# Side-chain changes in a minibinder against an SCP2 domain-containing protein

The target, an SCP2 domain-containing protein from Streptomycetaceae: MSLSSAHVTEAVAAAAEKSPEWRAAGATVRLVLTDLDTEVTLDAEGRPTTEEPAQVLRVSWSDLRDLTAGRRSFLRTVTSKRLSARGPVMQTFAVGQALATLSLDH

The starting binder, 74 residues long: SPPMSPRARRILAHEQKALREAEEGESFQEIVALANEDDDEEESDEAQEEKERDLQQAYDAMQRLFKEAEALNQ

The site on the target combines nonpolar helix residues (F74, L75, V78, V89, M90 and F93) with a strand running from S84 to R86. Binder helix 2 sets F28 among several of these and Q29 beside the strand, while helix 3 runs from target R76 past L75 to M90. Target R76 and R86 form salt bridges with acidic binder residues. All structures and binding outcomes here are computed, not measured. Each variant is made from, and compared with, the best design so far, called the template.

1. For F28->Y with E52->H, the predicted outcome is a loss of affinity. In the template, binder F28 lies among target F74, V78, A85, T92 and F93, while binder E52 hydrogen-bonds to target S73 and pairs with R76. The variant cannot be placed reliably. Burying a hydroxyl in a mostly nonpolar pocket may be costly, but either change could be responsible.

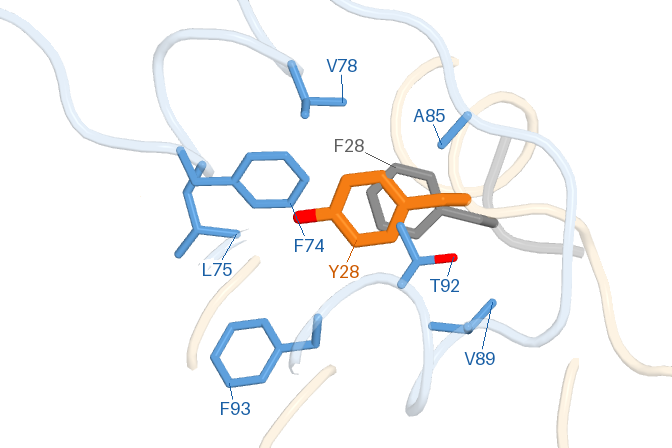
F28->Y, with the old side chain gray, the new one orange, and target residues including F74, V78 and F93 blue. Only one of the repeated predictions is pictured each time, with dashes for its possible hydrogen bonds; the text goes by what most predictions agree on, which may be fewer bonds.

2. Combining S27->A and F28->S is predicted to weaken the interaction. Binder S27 only grazes target G87 and V89, whereas F28 fills a pocket that a small, polar serine would leave largely empty. Losing the ring is the likelier cause, though there is no dependable model of this complex.

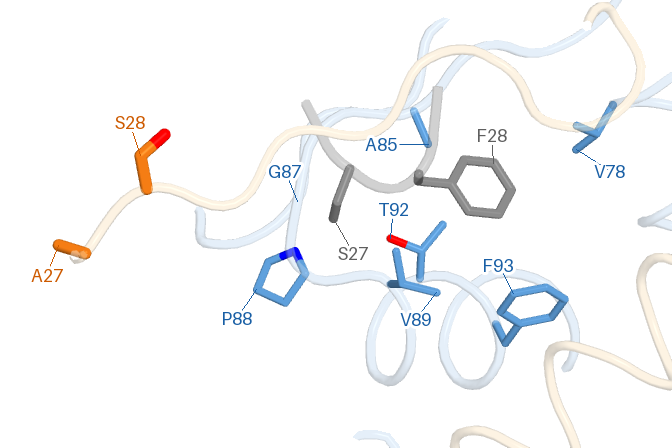
F28->S and S27->A, laid onto the template's pose, near target V78, A85, V89 and F93.

3. Against the template, D45->A with M62->Q keeps predicted affinity about level. Binder position 45 gives up its salt bridge and hydrogen bond to target R76, and position 62 shifts from target V89 to M90. The D45 contacts appear dispensable, unless the two changes offset each other. Neither is kept.

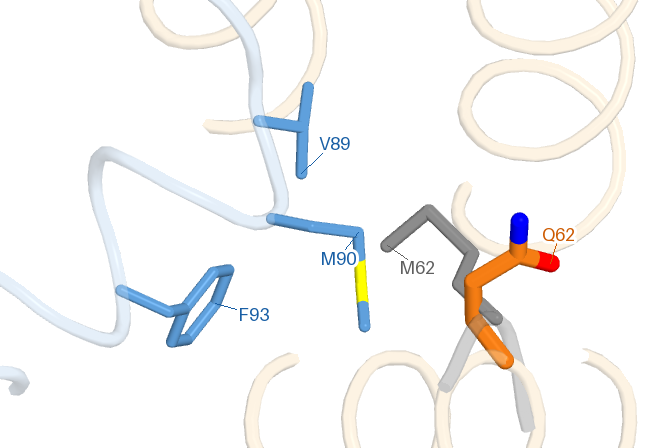
M62->Q beside target V89, M90 and F93.

4. For modelled binding, N36->E is detrimental. Binder N36, in helix 2, only brushes target T79 and K81. A glutamate near a lysine might seem attractive, yet the variant has no trustworthy placement, and such light contacts do not explain the loss.

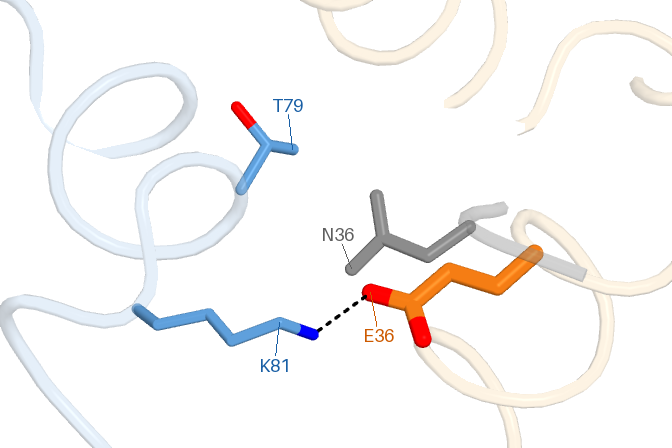
N36->E beside target T79 and K81.

5. Y59->F brings a predicted gain of affinity. The tyrosine in binder helix 3 rests against target M90 and F93; phenylalanine keeps both and also reaches L75 and V89. Removing the hydroxyl probably lets the ring settle into this nonpolar patch, although binder M62 loses target V89 and binder E52 packs less against target R76. This variant becomes the template.

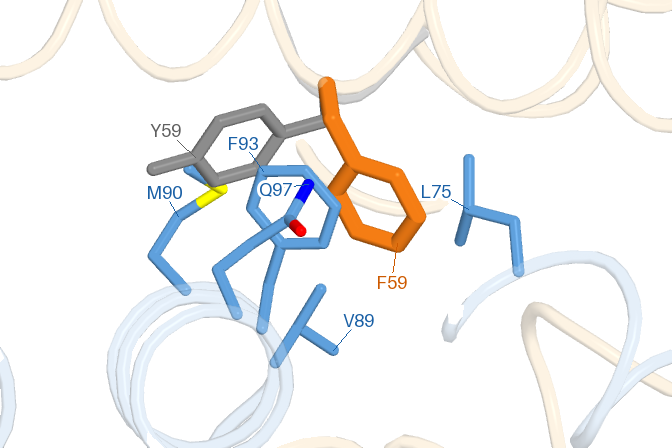
Y59->F among target L75, V89, M90, F93 and Q97.

6. Together, F28->A and Q56->A are expected to weaken the interaction greatly. Alanine removes both the ring that fills the pocket at target F74 and V78 and the helix 3 side chain that leans on target L75. No reliable bound arrangement emerges. The more extensive contacts of binder F28 make it the stronger suspect.

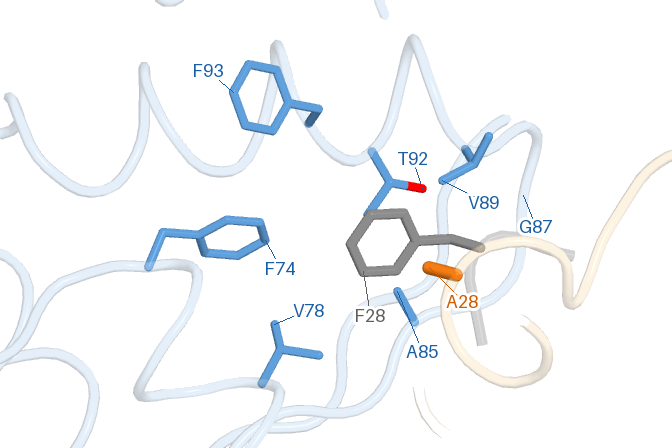
F28->A among target residues including F74, V78, T92 and F93.

7. Relative to the template, Q29->N leaves computed affinity near baseline. Both amides hydrogen-bond to the backbone of target A85, so the shorter side chain seems able to do the same job along the strand. The template keeps Q29.

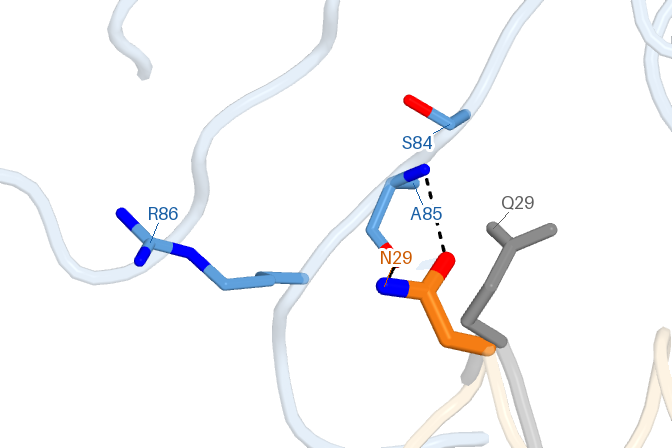
Q29->N beside target S84, A85 and R86.

8. The combination of F28->Y, D39->A and E52->R is highly detrimental to predicted binding. Binder D39 is a loop residue without a lasting target contact. Arginine at 52 puts a positive charge where glutamate pairs with target R76, and tyrosine again brings a hydroxyl to the pocket. Repulsion may compound a poor fit, but the variant's placement is too uncertain to tell.

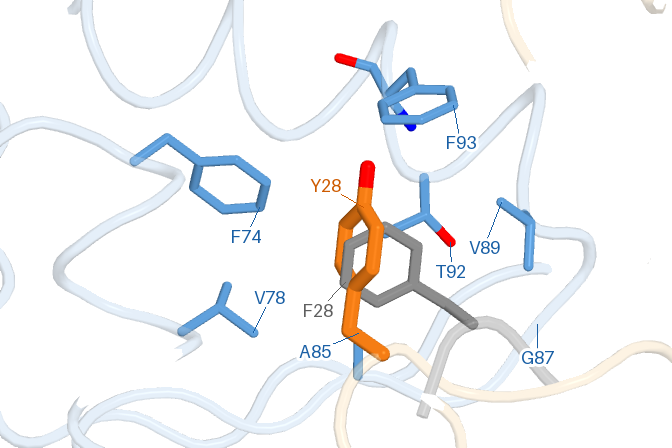
F28->Y among target residues including F74, A85, G87 and F93.

9. For E52->I, the prediction is essentially no change in affinity. Isoleucine gives up the hydrogen bond to target S73 and the salt bridge to R76, but lies against L75 and R76. Binder Q48 gains a hydrogen bond to that arginine, while binder L55 slips off target L75. The gains plausibly balance the losses, and E52 stays.

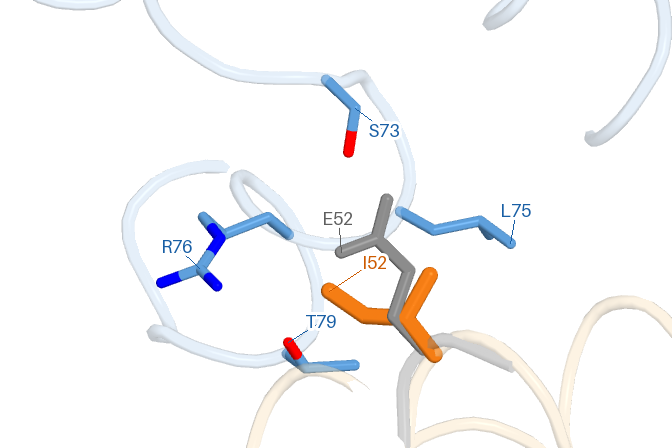
E52->I beside target S73, L75, R76 and T79.

10. Q48->K leaves the modelled interaction about as strong as before. Lysine in binder helix 3 still lies against target R76 but lacks glutamine's hydrogen bond to T79, and binder E52 loses touch with target L75. That hydrogen bond appears to contribute little here. The change is not carried forward.

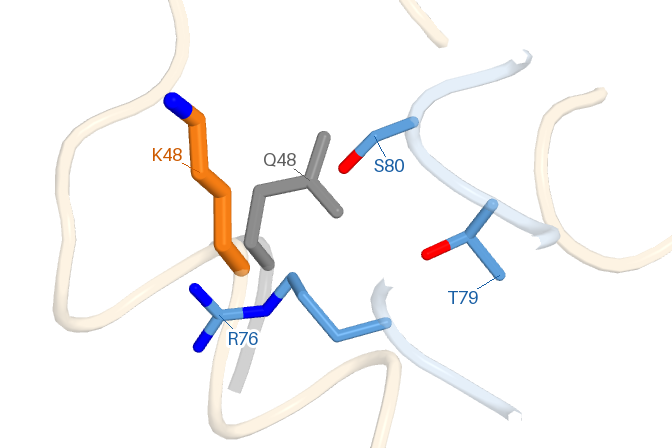
Q48->K beside target R76, T79 and S80.

11. Compared with the template, Q29->I plus E52->L sharply lowers predicted affinity. Neither new side chain can make the old polar links to target A85, S73 and R76, and no credible complex results. Since isoleucine is tolerated at 52, lost charge alone is an unlikely explanation. Leucine's shape, a branched residue beside the target strand, or both may be responsible.

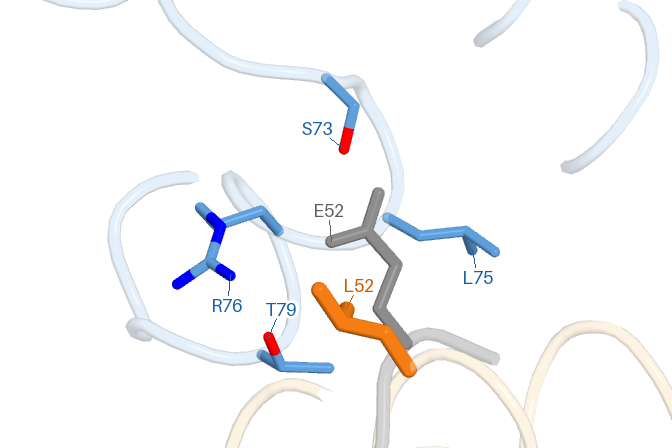
E52->L beside target S73, L75, R76 and T79.

12. For computed binding, F59->W with Q63->E is harmful. Binder F59 fits among target L75, V89, M90 and F93, while binder Q63 just skims M90. The larger ring may crowd this patch, or the new charge may suit it poorly; the variant cannot be positioned well enough to decide.

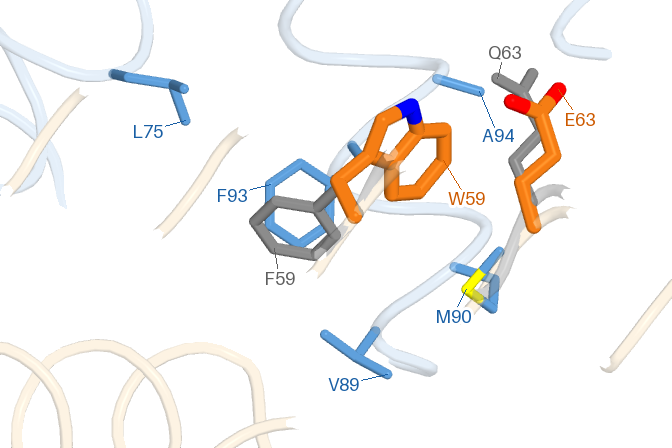
F59->W and Q63->E near target L75, V89, M90, F93 and A94.

13. E15->L with D45->E gives a predicted gain of affinity. Leucine in binder helix 1 keeps the contact with target V89 and is a better chemical match for it. The longer glutamate forms a salt bridge with target R76, which aspartate hardly reaches in this template. Nearby, binder L19 and Q63 gain target M90 and F93, respectively, while binder F28 loses F93 and cedes its backbone hydrogen bond with target G87 to binder G25. Either change could help, and both are kept.

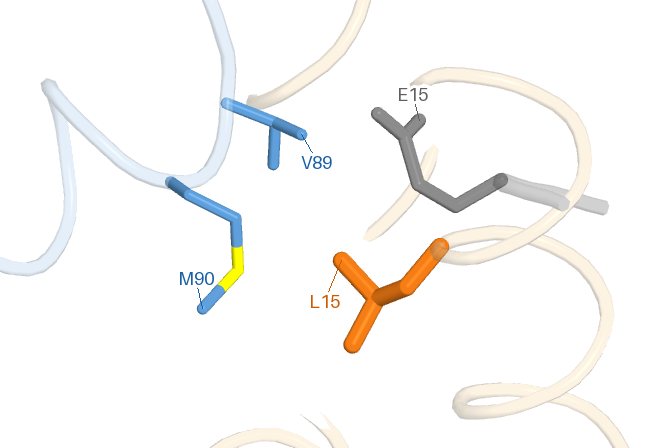
E15->L beside target V89 and M90.

14. E52->P is predicted to weaken the interaction severely. The links to target S73 and R76 cannot form, and the binder finds no convincing placement. Isoleucine forgoes the same polar bonds without penalty, so the likely problem is the backbone: proline lacks an amide hydrogen and tends to break a helix from within.

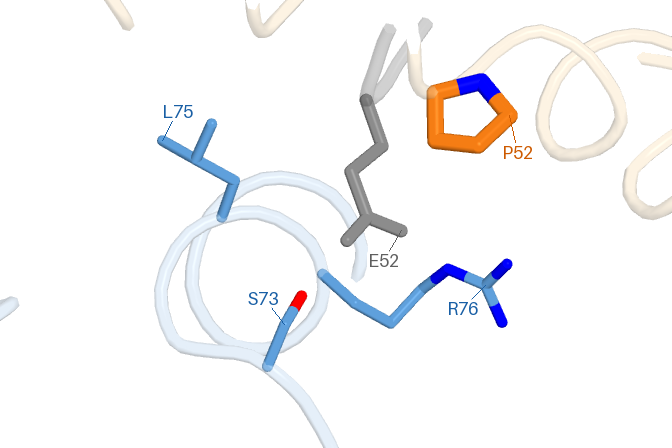
E52->P, laid onto the template's pose, near target S73, L75 and R76.

15. With the template as baseline, F66->L raises predicted affinity. Phenylalanine, late in binder helix 3, presses on target M90, whereas leucine touches it only lightly. A smaller side chain might ease the fit, but the contacts do not explain the gain. L66 joins the template.

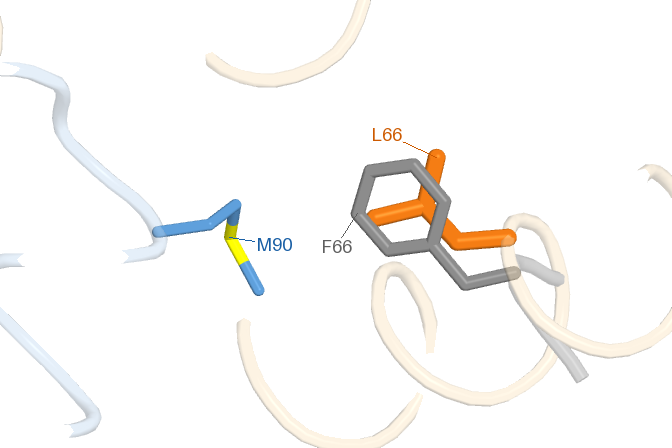
F66->L beside target M90.

16. The set L19->E, Q29->K and E49->R is beneficial for modelled binding. Binder position 19 still meets target M90, and position 49 remains at the fringe of target R76. Lysine at 29 loses the contacts with target S84 and A85, while binder L15 gains M90. These shifts offer no clear reason for the improvement. All three changes are carried forward.

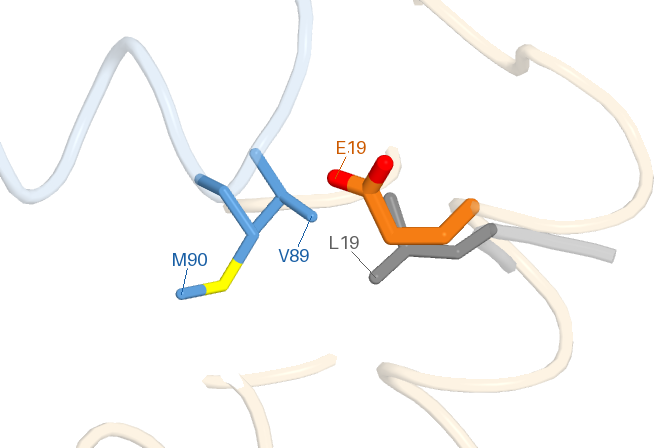
L19->E beside target V89 and M90.

17. For Q48->K, E50->Q and L55->A, the predicted outcome is a large loss of affinity. Binder position 48 leaves target R76, and position 50 has no stable contact before or after. Alanine at 55 scarcely reaches target L75, which also loses binder E52. New contacts from binder F28 to target F93 and binder F59 to target L75 do not compensate. Since Q48->K alone is neutral on an earlier template, suspicion falls on L55->A.

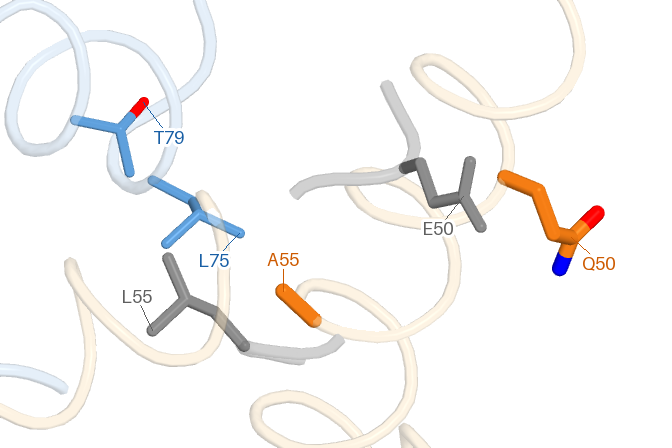
L55->A and E50->Q near target L75 and T79.

18. E23->S, S27->A and K29->Q together are expected to strengthen the interaction. Glutamine again lies against target S84 and hydrogen-bonds to the A85 backbone. Binder positions 23 and 27 make only glancing contacts around target G87 to V89, and binder L15 loses target V89 and M90. The restored strand contact is a plausible contributor, though it is not tested alone. All three are kept.

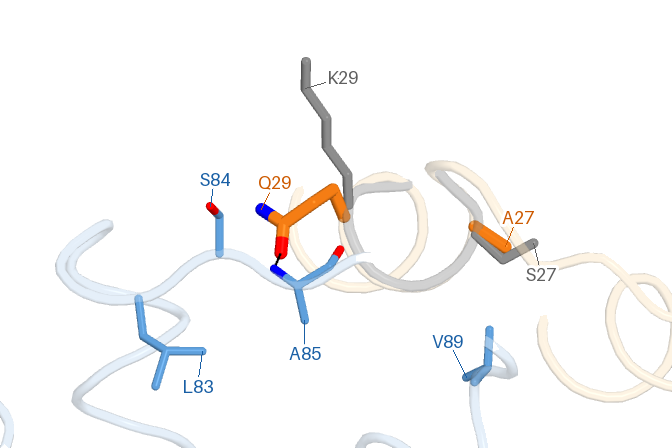
K29->Q and S27->A near target L83, S84, A85 and V89.

Variant 18 is the best overall, with far better predicted binding than the start. It carries E15->L, L19->E, E23->S, S27->A, D45->E, E49->R, Y59->F and F66->L.

Its sequence: SPPMSPRARRILAHLQKAEREASEGEAFQEIVALANEDDDEEESEEAQREKERDLQQAFDAMQRLLKEAEALNQ

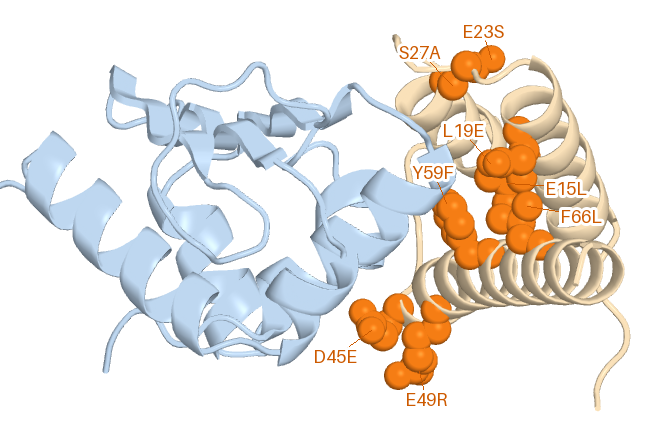
The final complex, with the target pale blue, the binder pale orange, and side chains that differ from the start as orange spheres.

The predictions favor a binder built around two phenylalanines: F28 in the pocket formed by target F74, V78, A85, V89 and T92, and F59 against target V89, M90 and F93. They favor leucine at binder position 66, beside target M90, and probably at 55, over target L75.

Around this core, the favored design has polar partners. An amide at binder position 29 reaches the backbone of target A85, although one improved variant does without it. Binder E26 pairs with target R86, and binder E45 and E52 with target R76. Individual polar contacts seem negotiable, as isoleucine at 52 and lysine at 48 are each tolerated alone.

The predictions argue against proline at binder position 52, glutamate at 36 and a ring hydroxyl at 59. With less certainty, because these changes come in combinations, they also disfavor replacing F28 with tyrosine or a small residue, enlarging F59 to tryptophan, trimming L55 to alanine, and pairing isoleucine at 29 with leucine at 52.